# Reshaping a minibinder for an addiction module antidote protein

The starting design is a 73-residue, three-helix minibinder that rests its second and third helices against its target, an addiction module antidote protein from Pseudomonadota.

Target sequence: MAKVELIPFDPAEELDTPEGIAEFLAAAFETGDSAYIVHAIGVAAKAKGMTDIAEKTGLNRQSLYRAFSEKGNPQLDTVIKVLSAFGVDLSAKLHQPENHHDSHPA

Starting binder sequence: SSKEKAKEYLEEEVAEFLAKIEKSDNPKKPALLLAVKTAGEFAEKKIENGDLNEKQFEKLLKAFEKMGERLLQ

Backbone model:
Amino acid sequence: MAKVELIPFDPAEELDTPEGIAEFLAAAFETGDSAYIVHAIGVAAKAKGMTDIAEKTGLNRQSLYRAFSEKGNPQLDTVIKVLSAFGVDLSAKLHQPENHHDSHPA
Amino acid sequence: SSKEKAKEYLEEEVAEFLAKIEKSDNPKKPALLLAVKTAGEFAEKKIENGDLNEKQFEKLLKAFEKMGERLLQ
């Protein structure tokens, strides 16, 4: 890949199954970056169809677009509802503070 | 210039992860490729908008490295 090119199309093909969505979001969760995590959830929601997600969550479609937009900061309840609509659970993972086991300061 | 350095660093990290995923036999490869490309797109936009300082950018890159290592063992 010569450079980072935006690929804004065809996420629906890779995000059509709960397994695919779960792997995509798990990768996002690994970043620990809340803004990126929100963005990734929005990508998955758009791939599933915002109208369908709005119906499943009981949320307004415009509110979903706004919540998961570039500057969005959705409430946790909104995030959990959308994840549930994907068939994806929220869970916790032990944070590793830069792998002290490797004796490398982080 | 600092935006350009950040973009170069990002491009290197994205390319490295894409290459590692492409070489893997992970059956979830298409979703993982999308994850890396999506994260790269997000980070690039943040750099362009001036929404990331150097610390935030370095943190995001470390998160990508961690993600890549865990996905590829």

On binder helix 2, L34 and T38 lie against target F24, while F42 meets target A35, Y36 and H39. Helix 3 runs past target A27 to D33. Binder K28 and R70 form salt bridges with target E23 and E30, respectively.

All structures and binding changes come from a prediction model and its scoring of the interface, not from experiments. Each candidate makes swaps in the baseline, the best binder so far.

## Candidate 1

What follows from V to A at position 14, F to R at 42, N to A at 49 and F to Y at 64?

Prediction: The candidate is far inferior by the score, and cannot be placed reliably. Binder V14 touched target V4, N49 hydrogen-bonded to target E70, and F42 lay against target Y36 and H39. Trading that ring for a charge is one plausible cost.

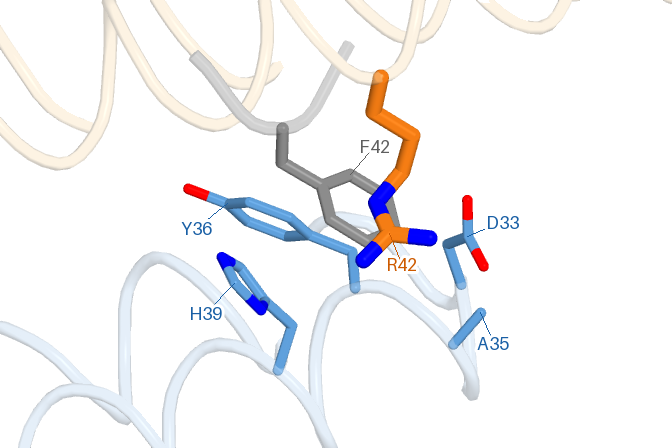
F to R at 42, old side chain gray and new orange, with target D33, A35, Y36 and H39 in blue. Dashes in these pictures mark polar contacts in a single prediction; the text follows the consensus of the predictions, so the two can differ.

## Candidate 2

How do L to S at position 10 and R to K at 70 fare?

Prediction: By the score, they are inferior, with an uncertain pose. Lysine keeps the charge that paired with target E30 but has less reach. Binder L10 had no stable target contact, so serine may instead weaken the fold.

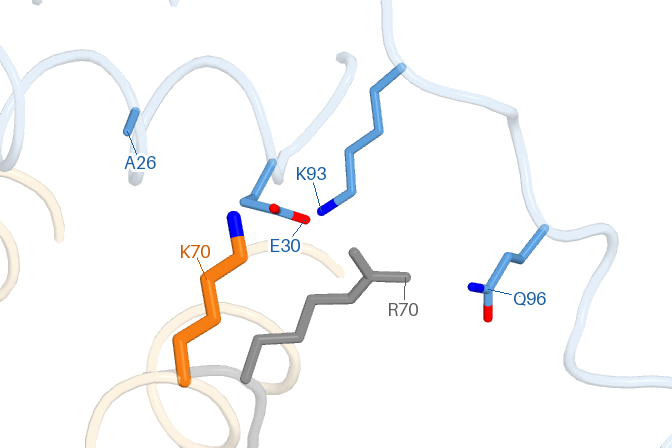
R to K at 70, overlaid on the baseline pose, with target E30 and K93.

## Candidate 3

What about L to G at position 10 with E to F at 11?

Prediction: This pair is inferior by the score and yields no dependable pose. Binder E11 only grazed target A2 to V4, so lost contacts explain little. Glycine may loosen helix 1.

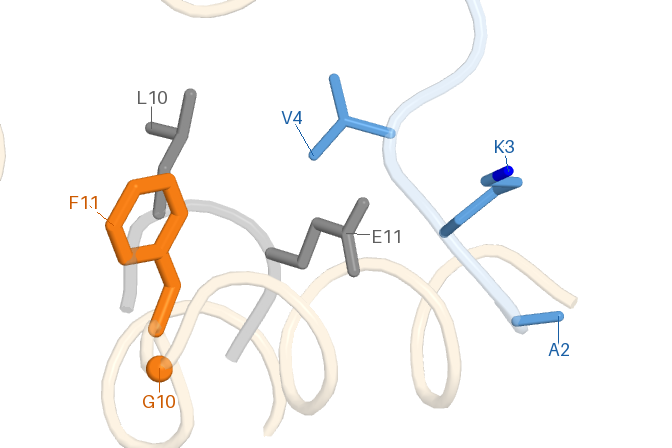
E to F at 11 and L to G at 10, overlaid on the baseline pose, with target A2, K3 and V4.

## Candidate 4

What do E to I at position 41 and K to Y at 66 do?

Prediction: The result is inferior by the score, and its placement is unclear. Binder E41 touched target L6, and K66 brushed target E30. Both swaps remove charges that may suit the interface's edge.

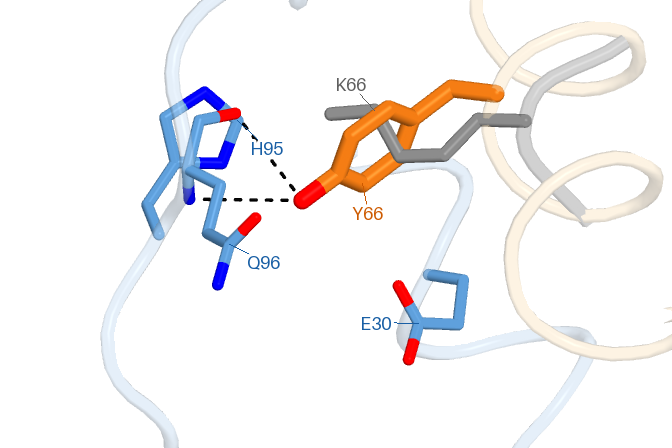
K to Y at 66, with target E30, H95 and Q96.

## Candidate 5

How does K to E at position 28 with A to S at 35 compare?

Prediction: It is far inferior by the score, with no trustworthy pose. Glutamate could repel target E23, the lysine's former partner, while serine adds a hydroxyl where alanine met the nonpolar ring of target F24.

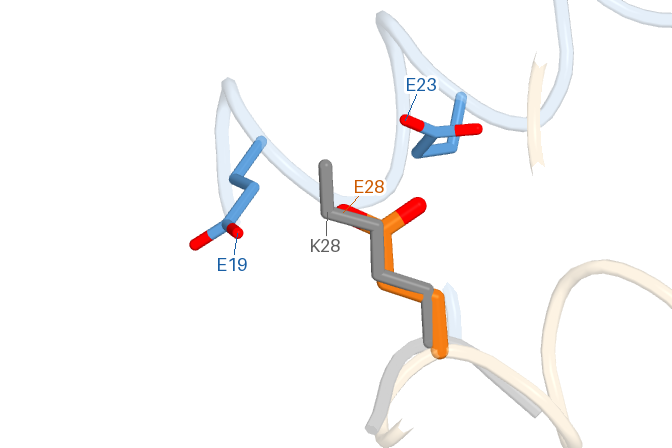
K to E at 28, overlaid on the baseline pose, with target E19 and E23.

## Candidate 6

What comes of K to H at position 28 and F to V at 42?

Prediction: The score rates this far inferior, and the pose is unresolved. Mostly neutral histidine probably forfeits the salt bridge to target E23, and valine may be too short to cover target Y36 and H39.

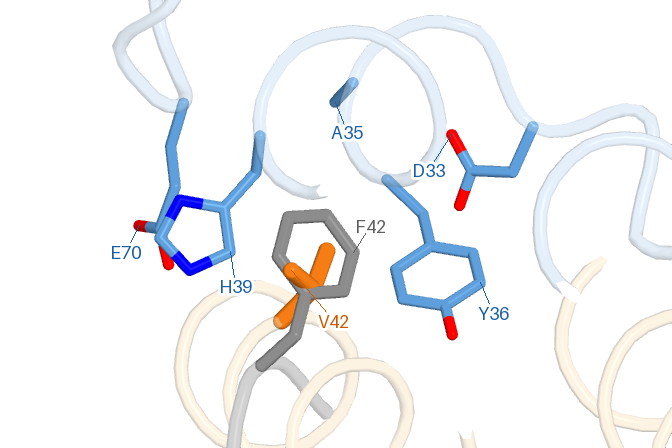
F to V at 42, with target A35, Y36 and H39.

## Candidate 7

Where do L to V at position 18, L to H at 34, F to I at 42 and L to I at 60 lead?

Prediction: They are far inferior by the score, without a credible pose. Polar histidine replaces a leucine that lay against target P11, L15 and F24. The other swaps introduce beta-branched side chains, which helices tend to disfavor, and one removes the ring at 42.

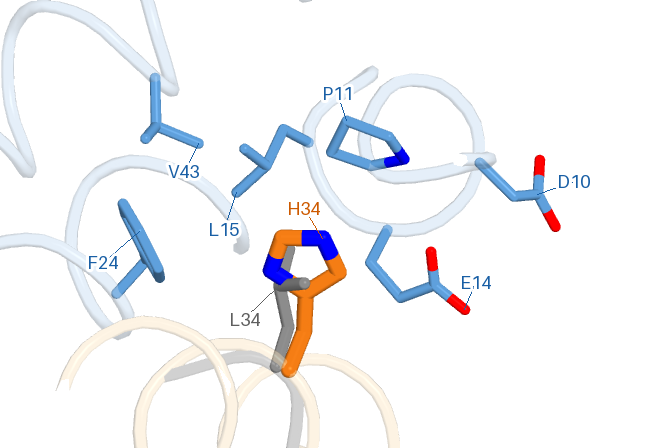
L to H at 34, overlaid on the baseline pose, with target P11, L15 and F24.

## Candidate 8

What happens with L to A at position 34 and F to W at 42?

Prediction: The candidate is superior by the score, and both swaps enter the baseline. Binder A34 keeps target F24 and exchanges target P11 and L15 for F9. Tryptophan offers target A35, Y36 and H39 a broader ring, which may fit better, though neither swap is tested alone. Elsewhere, binder Q56 gains a hydrogen bond to target D33, while binder V14, E41 and K45 lose their earlier packing.

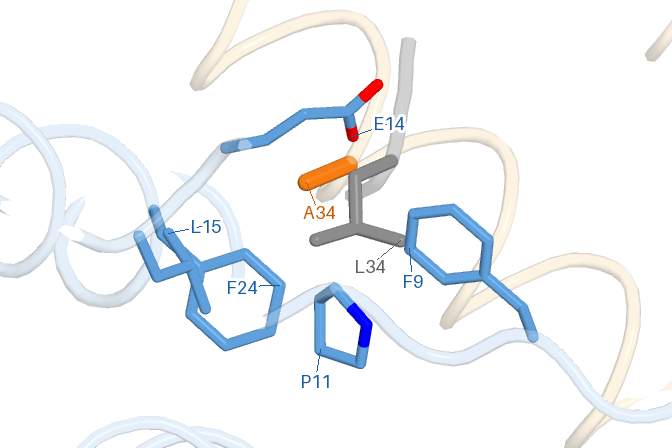
L to A at 34, with target F9, P11, L15 and F24.

## Candidate 9

How do E to W at position 11, T to W at 38, G to V at 40 and K to L at 59 fare?

Prediction: By the score, the set is far inferior, and no reliable pose emerges. Binder T38 sat among target F24, Y36 and V43, where tryptophan may not fit. The swaps at 11 and 40 also add bulk near target L6.

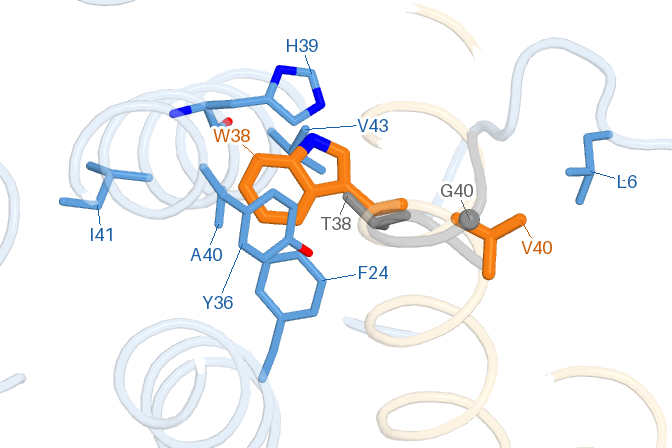
T to W at 38 and G to V at 40, overlaid on the baseline pose, with target L6, F24, Y36 and V43.

## Candidate 10

What is the effect of A to D at position 35 and R to L at 70?

Prediction: This design is far inferior by the score, its placement uncertain. Aspartate risks burying a charge beside target F24 and Y36. Leucine cannot keep binder R70's salt bridge, which in this baseline is with target E23.

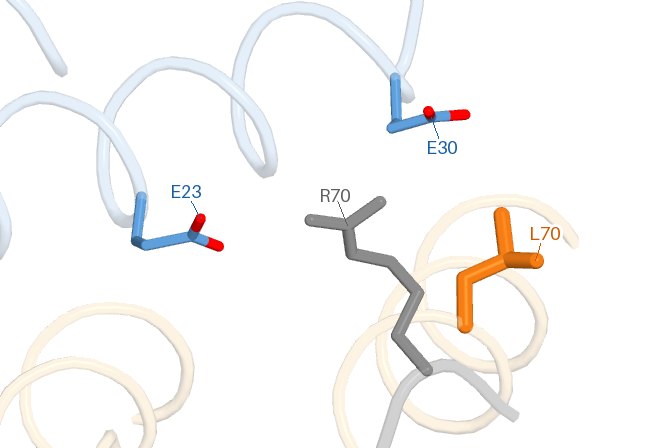
R to L at 70, overlaid on the baseline pose, with target E23 and E30.

## Candidate 11

What about K to N at position 28 with K to R at 66?

Prediction: The two designs are about level by the score, so the baseline stays. Binder N28 still touches target E23 without the salt bridge, and binder L32 joins it there. Binder R66 only skims target E30, H95 and Q96. The bridge from position 28 thus appears dispensable.

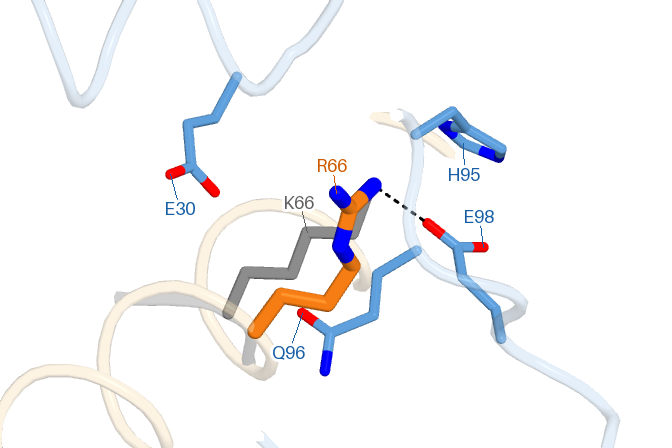
K to R at 66, with the baseline overlaid on the new pose, beside target E30, H95 and Q96.

## Candidate 12

What follows from G to S at position 40, E to K at 41, E to L at 44 and K to L at 46?

Prediction: The outcome is far inferior by the score, with no settled pose. Leucine cannot replace binder K46's salt bridge to target E70, and position 41 reverses charge beside target P8. Positions 40 and 44 had only grazed target L6.

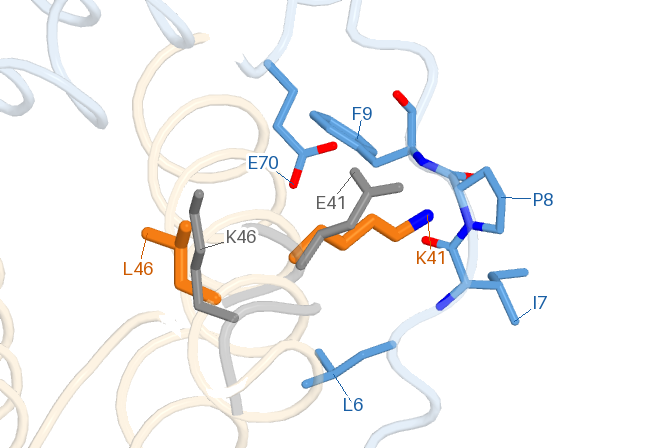
E to K at 41 and K to L at 46, overlaid on the baseline pose, with target P8 and E70.

## Candidate 13

How does K to L at position 28 with P to K at 30 compare?

Prediction: It is superior by the score and becomes the baseline. Binder L28 gives up the salt bridge but rests against target E19 and E23. Where proline hardly reached target E14, lysine lies against it, hydrogen-bonds to the backbone of target E13 and pairs with target D16. A positive charge plausibly suits this acidic stretch, though either swap could contribute. Binder A34 also picks up target L15.

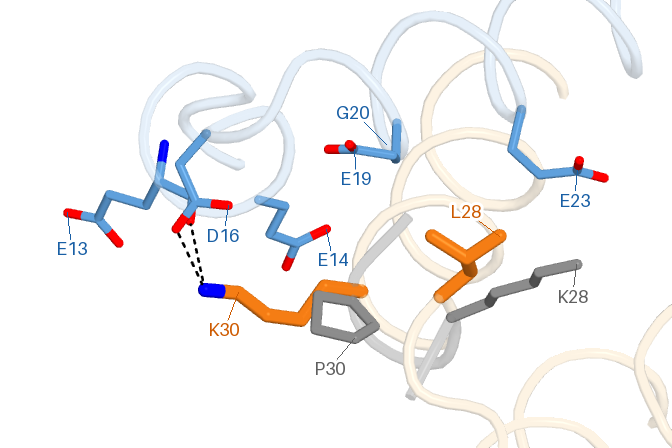
K to L at 28 and P to K at 30, with target E13, E14, D16, E19 and E23.

## Candidate 14

What do E to Y at position 11, A to D at 31, E to K at 41 and L to M at 60 do?

Prediction: Together they are far inferior by the score, leaving the pose in doubt. Binder A31 sat against target G20, so aspartate may be both crowded and repelled by nearby acids. The other swaps could disturb contacts with target L6 and Y36.

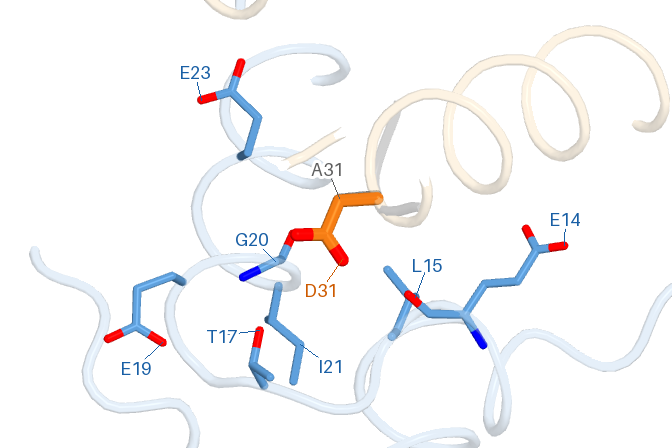
A to D at 31, overlaid on the baseline pose, with target E19, G20 and E23.

## Candidate 15

What comes of E to F at position 41 and W to L at 42?

Prediction: The pair is far inferior by the score and lacks a dependable pose. Binder E41 made only glancing contacts, whereas W42 covered target A35, Y36 and H39. Every nonaromatic replacement at 42 accompanies a large drop, suggesting that the ring matters.

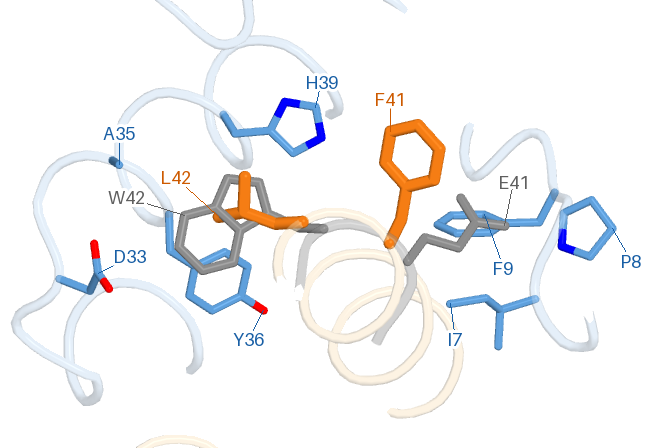
W to L at 42 and E to F at 41, with target P8, F9, Y36 and H39.

## Candidate 16

Where do A to Q at position 35, E to N at 41, K to F at 45 and K to Q at 46 lead?

Prediction: The candidate is inferior by the score. Binder Q35 gains hydrogen bonds to target Y36 and the backbone of target F24, and binder N41 gains one to the backbone of target I7. However, both lysines' salt bridges to target E70 disappear, as does binder Q56's bond to target D33. These losses may outweigh the gains.

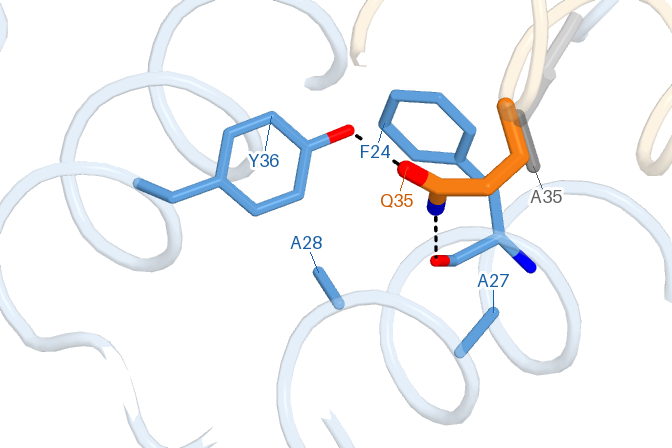
A to Q at 35, with target F24, A27, A28 and Y36.

## Candidate 17

What happens with A to G at position 31 and T to N at 38?

Prediction: By the score, this is far inferior. Glycine retains little of alanine's contact with target G20. Asparagine touches target F9 and F24 and hydrogen-bonds to target Y36 and H39, but loses threonine's packing against target Y36 and V43. Nonpolar fit may matter more here than added hydrogen bonds.

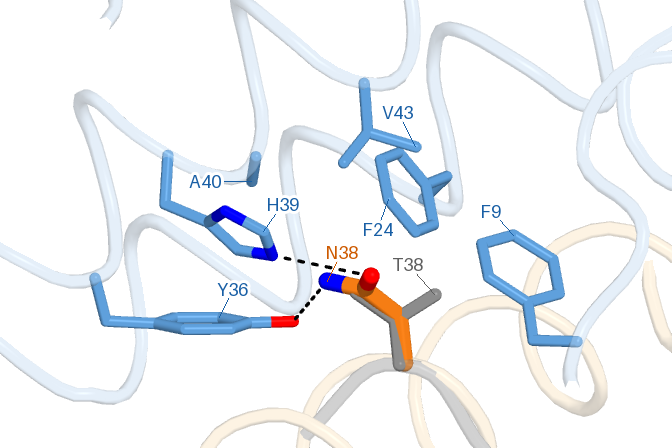
T to N at 38, with target F9, F24, Y36, H39 and V43.

## Candidate 18

How do K to A at position 30, K to Y at 37, K to E at 45 and M to A at 67 fare?

Prediction: They come out far inferior by the score. Positions 30 and 37 lose salt bridges to target D16 and E14, respectively, and binder E45 now faces a like charge in target E70. Binder A67 still touches target A27, so poorer charge matching seems the likelier cause.

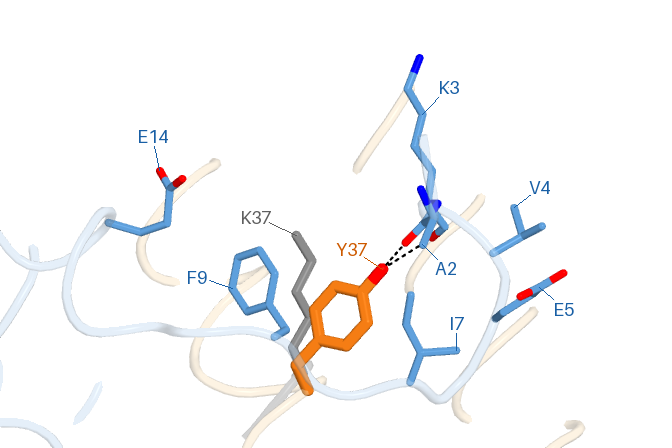
K to Y at 37, with target I7, F9 and E14.

## Candidate 19

What is the effect of K to L at position 7, K to R at 37, A to M at 63 and K to R at 66?

Prediction: The result is superior by the score, and all four swaps are kept. Binder R37 preserves contact with target F9 and the salt bridge to target E14. Binder M63 keeps target T31 and trades target E30 for A27, which binder M67 releases. Binder R66 turns a slight touch of target Q96 into a hydrogen bond, while position 7 still has no stable contact. The swap at 66 also appears in level candidate 11, so it may not suffice alone.

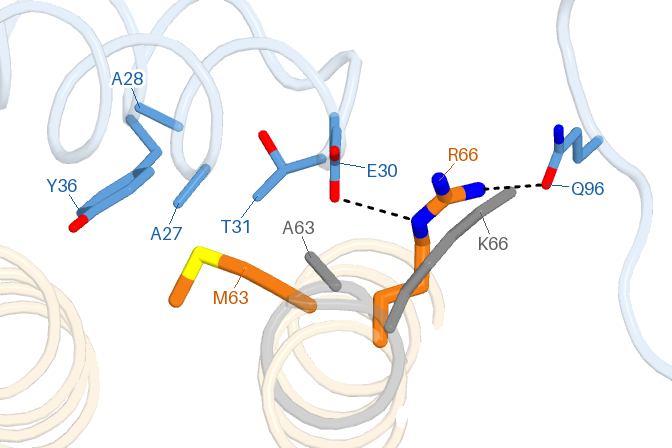
A to M at 63 and K to R at 66, with target A27, E30, T31 and Q96.

## What the target wants

Candidate 19 is the best design, far superior to the start by the score. It carries L7, L28, K30, A34, R37, W42, M63 and R66.

Final binder sequence: SSKEKALEYLEEEVAEFLAKIEKSDNPLKKALLAAVRTAGEWAEKKIENGDLNEKQFEKLLKMFERMGERLLQ

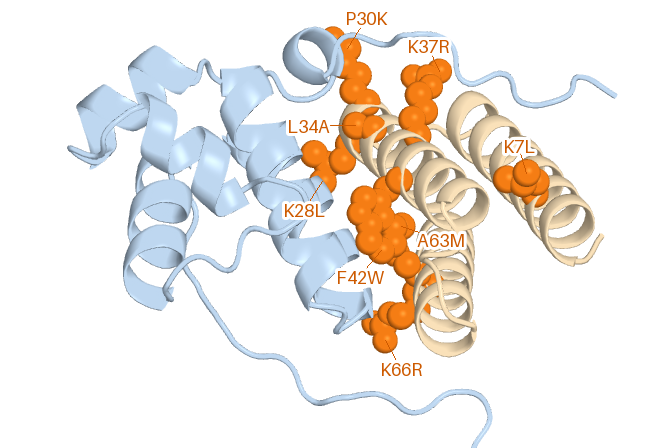
The final complex, target pale blue and binder pale orange, with side chains that differ from the start as orange spheres.

The predictions favor an interface carried by binder helix 2. Position 42 takes an aromatic ring against target Y36 and H39, position 38 a compact threonine against target F24 and Y36, and positions 31, 34 and 35 small alanines. Around this center, positive side chains at 30, 37, 45, 46 and 70 suit the acidic surface at target D16, E14, E70 and E23. Binder L28, M63 and R66 supply flanking contacts.

The predictions disfavor losing the ring at 42, placing bulk or an amide at 38, adding acids at 28, 31, 35 or 45, and trading salt bridges for hydrogen bonds. Because every candidate combines swaps, each of these preferences is an inference.